# A nanobody against the helices and loops of an endonuclease

A tyrosine on a helix near the start of the endonuclease sequence marked the site, and three CDR2 side chains of the starting nanobody gathered around it. A second target helix presented an arginine and a glutamate, while CDR3 lay along a neighbouring loop.

Target sequence: MRFFCLHMHSLELCETLYAEFGPQHWWPGETPFEIIVGAVLTQNTAWSNVENAIANLKRARLLTPTKLARAPLSKIRAAIKPSGYYNQKALRIKKIAQYLAKNYGDDLTRFLSQPVCSLRHEVESWKGVGPETRDSILLYAAQKPVFVIDAYTVRVAGRMGMTDKRAYRELQAFFESSLPKNPRLFNEFHALLVHLGKNYCRKTKPLCASCPVKTRCRRRIRR

Starting nanobody (VHH, 124 residues): EVQLVESGGRLVRTGGSLRLSCAASGFTLGDYDMGWFRQAPGKEREVVAAIRSVGGLTWHADFVKGRFTISRDNAKNTVYLQMNSLKPEDTAVYYCAALTDYRKSGSEEAYGYWGQGTQVTVSS

Here is the predicted structure of the unmutated complex.
Amino acid sequence: MRFFCLHMHSLELCETLYAEFGPQHWWPGETPFEIIVGAVLTQNTAWSNVENAIANLKRARLLTPTKLARAPLSKIRAAIKPSGYYNQKALRIKKIAQYLAKNYGDDLTRFLSQPVCSLRHEVESWKGVGPETRDSILLYAAQKPVFVIDAYTVRVAGRMGMTDKRAYRELQAFFESSLPKNPRLFNEFHALLVHLGKNYCRKTKPLCASCPVKTRCRRRIRR
Amino acid sequence: EVQLVESGGRLVRTGGSLRLSCAASGFTLGDYDMGWFRQAPGKEREVVAAIRSVGGLTWHADFVKGRFTISRDNAKNTVYLQMNSLKPEDTAVYYCAALTDYRKSGSEEAYGYWGQGTQVTVSS
């Protein structure tokens, strides 16, 4: 029997994916507020739809807390229509903009520089913001060392046999305890896992033969 | 004052080797993701290699993979590019740069500190 490492260490996986795929430049956004809005808009939709919605909001000059807070709901709905669920999403981003404008204005430095516990508490209070969206805001907009768990993370970690944990908080703790606590590393690794899950470890008909981690993957693929 | 200074560029023959250095001053290089870029005459600047500040992660563009190696020495506040098996198409001005805003799209937009460049010329 060959000596075999039973599961790939998280940092080793990150190294392998980075060497193969390179810098992802994720999450693109000119301002932290754009990233906050994008995190809400990406709920249940493809990123390309979010890009279109953001472009519309920029053309309308609505992408600041005060501008979005003051905009008529109908104007917001029209701009974000490409992202789907636009009635609900328009209300969510308007309410968030009103909250931020009231408490911080358009300069979000004080909001974003809060300790992670305080910032998490505020973001959790926003209706329609679940754990994945919350943690995306904490990581990508505020640069806090909080690892984001999404469907790609769950699928890749499970299929590779990295851990038996499936619950959001348990899987988040697994990654956070097995990596240096650095938001830029968490940022890049999450983006690399999304790339892997989209292009190789697909939900259906995964491309295991060409997968860059095939030699270290346990292929725990379920039908 | 933040400064990056490339050195080591020179004329070499096809198949030769060269090591570029990029010394940082005014900031701690080890806190930043670093990249090497190149620009040939009449062409757009392109990313050649990248190294992360954390985790020891490196990446190389496909057109240099297996020939070039990025590395860093944080004690010397310096990043390197080892260039082997050089080809005439590697002729360019080589720049090092520090990543300052990972939220921006596009390689060049994310990098806020740049060196002045060092010329590498590969003769047939």

Numbering runs sequentially along each chain and follows no antibody scheme. The tyrosine was target Y18, and its partners were binder R52, L57 and W59. All structures and outcomes were computed by a predictive model, and none was measured in an assay. Each trial mutated the best design so far, the incumbent, and was judged against it.

## The target's R184 helix and G29 loop

Trial 1, D31E+V54W+K104T, was expected to reduce affinity greatly. In the incumbent, D31 of CDR1 made a backbone hydrogen bond to target R184, V54 of CDR2 rested on target P180 and N182, and K104 of CDR3 grazed target H25 and G29. The variant could not be placed reliably, so its contacts offered no explanation. Tryptophan may have been too bulky for the valine's site, but no mutation was tested alone.

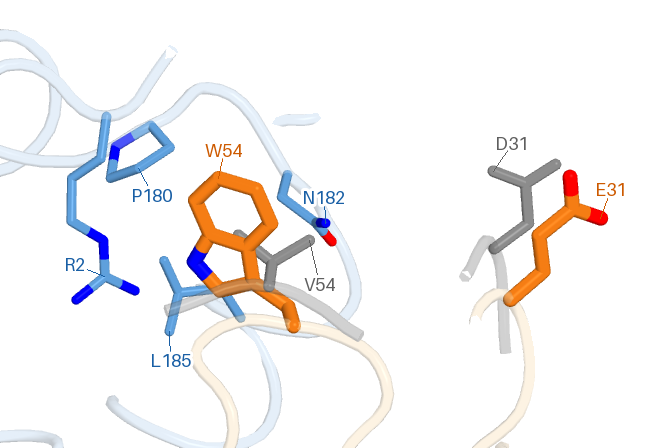
V54W and D31E near target P180, N182 and L185, with old side chains in gray, new ones in orange and target residues in blue. Dashes in these pictures mark polar contacts in a single prediction; the description keeps to bonds found in a majority of the models.

Trial 2 introduced R103H+K104Y, and predicted affinity again fell steeply. Binder R103 had lain against target P32 and I35 and shared a backbone-to-backbone hydrogen bond with target G29. Histidine touched target I35 and A141 but lacked that bond, while the new tyrosine only skimmed target G29 and E30. Losing the backbone pairing may have loosened CDR3. The starting design remained the incumbent.

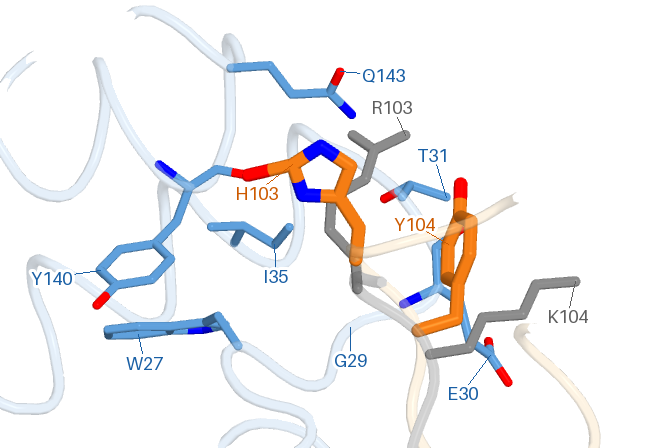
R103H and K104Y among target W27, G29, E30, I35 and Y140.

In trial 3, R52M+L99E+R103H was expected to enhance affinity, and it became the incumbent. Binder R52 had formed a salt bridge with target E188 and a hydrogen bond to the backbone of target R184. Methionine gave up both and fitted its flexible, nonpolar chain against target Y18, R184, L185 and E188. Binder E99 brushed target H25 and R184, where leucine had made no steady contact.

Here binder H103 kept the backbone bond to target G29. It also packed against target W27, I35 and Y140 and hydrogen-bonded to target Q143 and the backbones of W27 and Y140, as suits a ring that can both donate and accept hydrogen bonds. Elsewhere, binder A50 gained contact with target P23, and binder D31 lost its bond. Since R103H had also appeared in trial 2, its value probably depended on the accompanying residues.

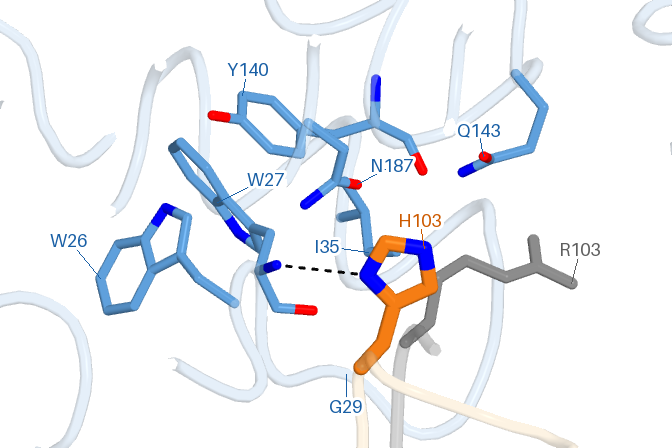
R103H with target W27, G29, I35, Y140 and Q143.

## The Y18 patch and the tip of CDR3

M52V+T58E, in trial 4, was expected to reduce affinity sharply and was discarded. Valine still reached target Y18 but lost methionine's contacts with target R184, L185 and E188, although binder L57 now met target L185. Binder position 58 stayed at the fringe of target Y18 and A19. The short, branched valine probably could not span the two helices, though the added charge may also have mattered.

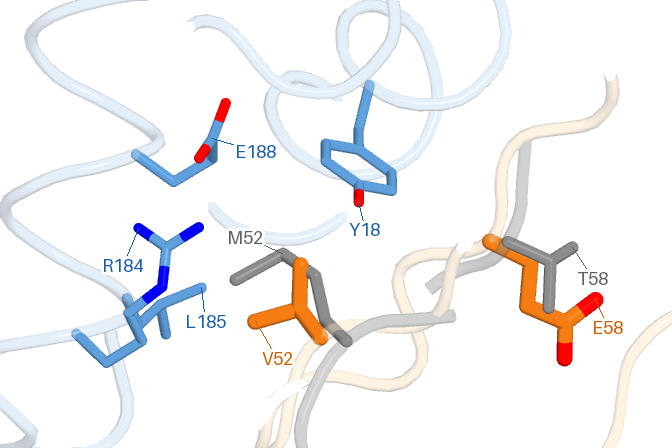
M52V and T58E beside target Y18, R184, L185 and E188.

Trial 5, Y102H+H103N, left predicted affinity about the same, and the incumbent stood. Binder Y102 had hydrogen-bonded to target Q143 and packed against Q143, R184 and N187, of which histidine retained only R184. Asparagine at 103 kept the bonds to the target backbone at W27 and G29 and the contact with I35, but lost Y140 and Q143. Binder A50 also left target P23. The lost contacts thus seemed dispensable, perhaps because the hold on the loop backbone survived.

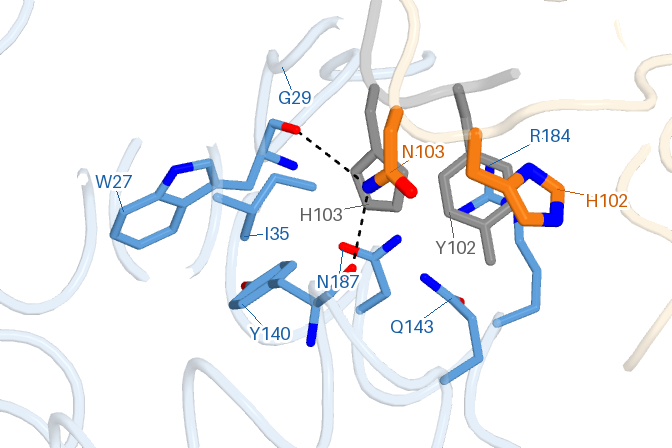
H103N and Y102H with target W27, G29, I35, Q143 and R184.

For S53A, tested alone in trial 6, no appreciable change in affinity was expected. This CDR2 serine had only grazed target R184, and alanine made no steady contact, suggesting that the hydroxyl contributed little. Serine was retained.

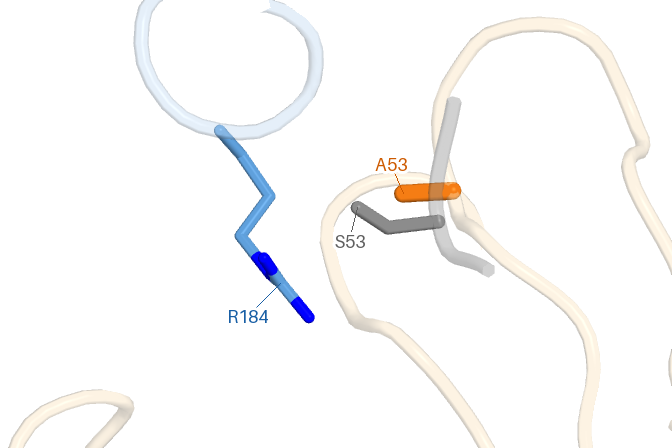
S53A near target R184.

Trial 7 combined M52I+V54Y+W59I and was expected to reduce affinity severely. In the incumbent, M52 spanned the two helices, V54 lay on target N182 and L185, and W59 covered target Y18, A19, G22 and P23. No trustworthy pose emerged for the variant, which was dropped. Branching at 52, bulk at 54 and loss of the broad indole at 59 were all plausible but inseparable causes.

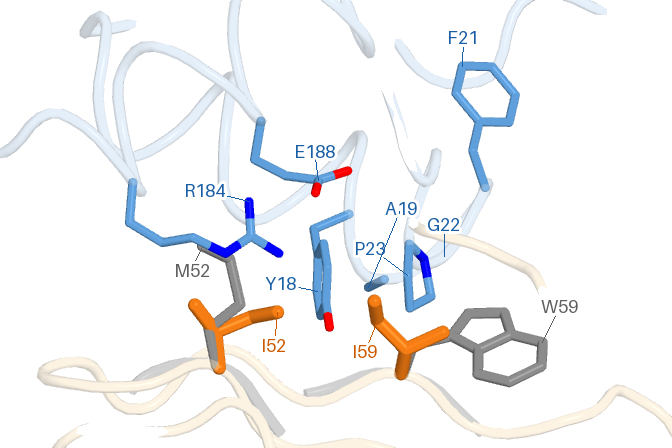
W59I and M52I, with the variant laid onto the earlier design's pose, near target Y18, A19, G22, P23 and E188.

## The flanks of the interface

With D33Y+H103Q+S105Q, trial 8 was expected to reduce affinity, and none of its mutations was kept. Binder D33 in CDR1 had formed a salt bridge with target R184. Tyrosine still packed there and bonded to the backbone of target L185, but could not pair with the charge. Glutamine at 103 held target I35 and the Y140 backbone while losing the bonds to W27, G29 and Q143. Glutamine at 105 settled onto target P28, binder K65 bonded to the backbone of target A19, and binder A50 lost target P23. The new contacts apparently did not repay the lost polar ones.

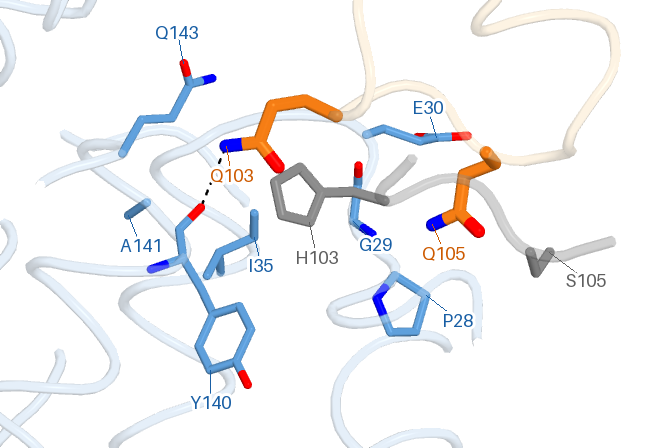
H103Q and S105Q beside target P28, G29, I35 and Y140.

Trial 9, S105K+S107P, was expected to enhance affinity, and both mutations were carried forward. Serine at 105 had scarcely reached target P28, whereas lysine lay against it and formed a salt bridge with target E51. Its long aliphatic stem and charged tip seemed well matched to a proline with an acid beyond it. Proline at 107 gave up serine's contact with target H25 but may have stiffened CDR3, so the credit could not be assigned.

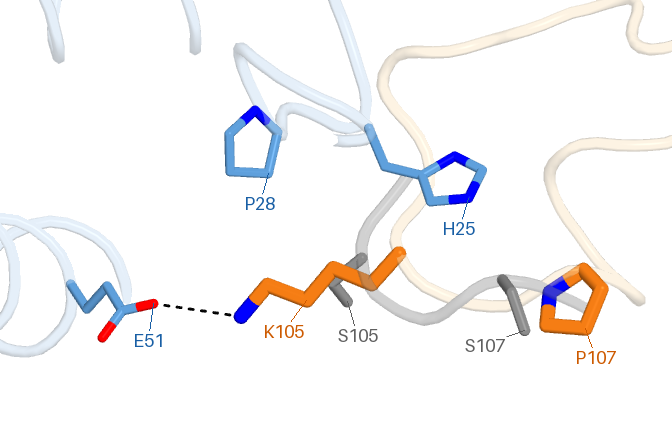
S105K and S107P with target H25, P28 and E51.

Trial 10 tested L57E+Y102S, for which a large loss of affinity was predicted. Binder L57 had rested on target C14, E15 and Y18, while binder Y102 bonded to target Q143 and touched R184 and N187. The variant had no dependable pose and was set aside. A carboxylate beside target E15 could have replaced nonpolar packing with repulsion, although removal of the aromatic ring may have contributed.

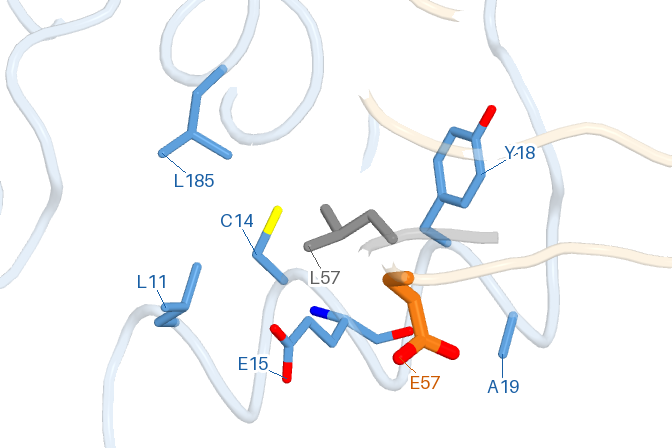
L57E near target C14, E15, Y18 and L185.

D33Y+W59N, in trial 11, was expected to reduce affinity greatly, leaving the incumbent in place. Tyrosine again touched target R184 without the salt bridge, and binder M52 lost contact with that arginine. Asparagine at 59 hydrogen-bonded to the target backbone at Y18 and A19 and still met Y18, G22 and P23. A small amide was probably a poor substitute for tryptophan's broad surface, but its effect was confounded with the missing charge pair.

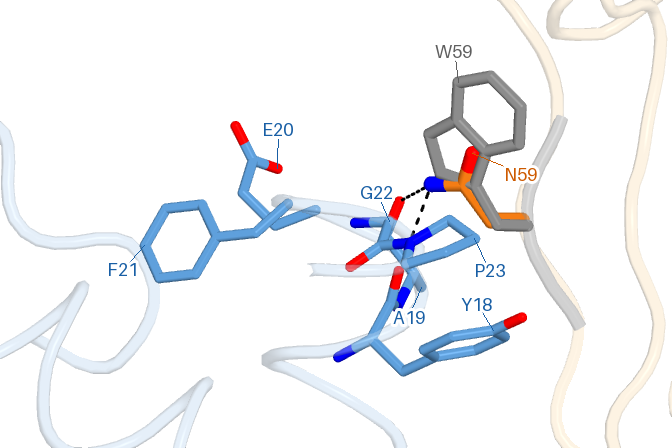
W59N against target Y18, A19, G22 and P23.

## The surface around target Q143, R184 and H25

Trial 12 made the single mutation D101K, which was expected to enhance affinity and entered the incumbent. Aspartate had made no steady contact, whereas lysine packed against target Q143. Its neighbour, binder Y102, moved from target R184 and N187 to E30 and T31. Binder M52 lost target R184, and binder D33 came near the like-charged target E188. The gain belonged to this mutation, but it could have arisen from direct packing, rearrangement of CDR3 or a charge better suited to a site with several glutamates.

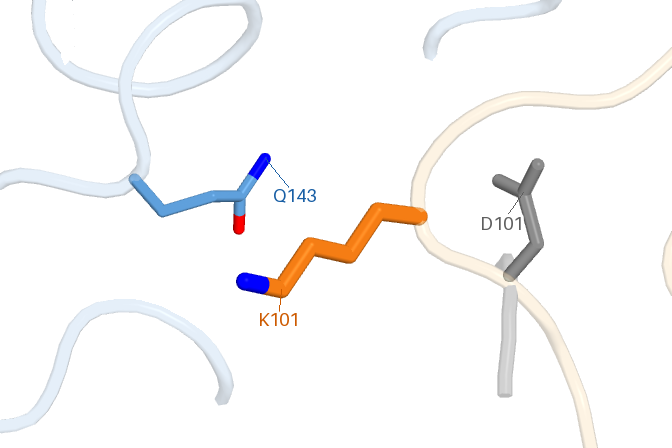
D101K beside target Q143.

Trial 13 repeated S53A on the new incumbent, and predicted affinity was essentially unchanged. As before, a glancing contact with target R184 disappeared at no evident cost, and the mutation was not adopted.

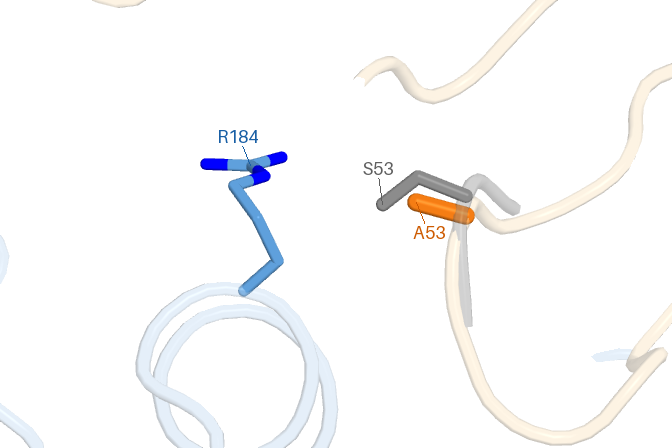
S53A with target R184.

In trial 14, E99D was expected to have little effect on affinity. The shorter acid exchanged a hydrogen bond to target H25 for a salt bridge with target R184. Binder D31 regained its backbone bond to that arginine, binder D33 was no longer close to target E188, and binder K105 lost its packing against target E51. Gains and losses apparently balanced, and glutamate stayed.

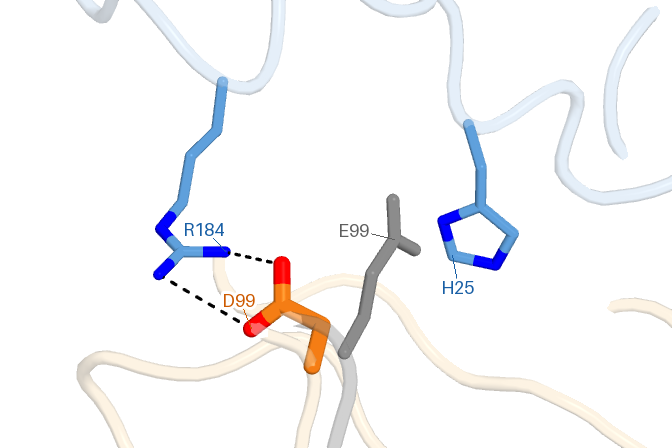
E99D near target H25 and R184.

Y102L+A110L, in trial 15, was expected to reduce affinity and was not kept. Binder Y102 had covered target E30, T31, P32 and I35 and hydrogen-bonded to the backbone of target A141. Leucine merely brushed target G29 and E30. Binder position 110 touched target H25 with either side chain, but binder E99 and H103 lost their contacts with that histidine, and binder K101 left target Q143. Either loss of the ring or crowding by the larger residue at 110 may have unsettled CDR3.

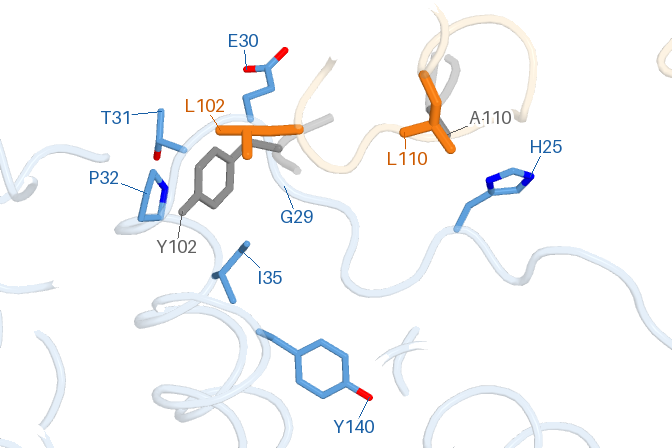
Y102L and A110L among target H25, E30, T31, P32 and I35.

## The interface as a whole

The best design was that of trial 12, carrying R52M+L99E+D101K+R103H+S105K+S107P. Together these mutations were expected to enhance affinity greatly over the start, and the interface was modelled with confidence.

Final nanobody: EVQLVESGGRLVRTGGSLRLSCAASGFTLGDYDMGWFRQAPGKEREVVAAIMSVGGLTWHADFVKGRFTISRDNAKNTVYLQMNSLKPEDTAVYYCAAETKYHKKGPEEAYGYWGQGTQVTVSS

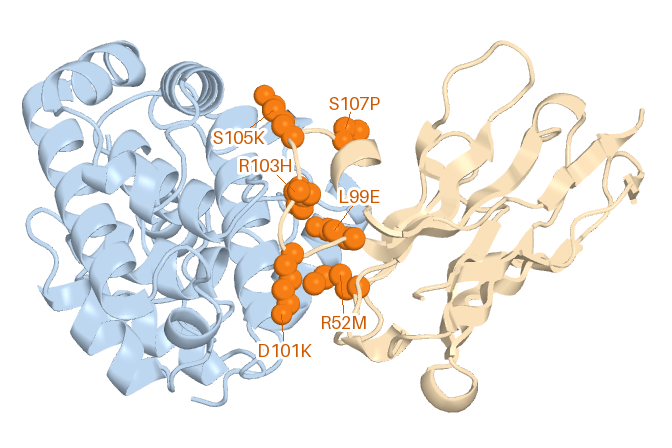
The final complex, with the target in pale blue, the binder in pale orange and side chains that differ from the start as orange spheres.

In CDR2, the predictions favored nonpolar packing around target Y18: a long, flexible methionine at 52, leucine at 57 and tryptophan at 59. In CDR1, they favored aspartate at 33 opposite target R184. In CDR3, they favored lysines at 101 and 105, reaching target Q143 and E51 respectively, the latter introduced with proline at 107. They also favored a ring at 102 and a residue at 103, such as histidine, that preserved backbone pairing with target G29. Binder position 53 tolerated alanine, and 99 accepted either acid.

The changes to avoid, on these predictions, were a beta-branched residue at 52, a large aromatic at 54, an acid at 57, a smaller residue at 59, tyrosine at 33 and loss of the ring at 102. Each came with other mutations, so these cautions remain inferences, and only D101K was isolated as a predicted gain.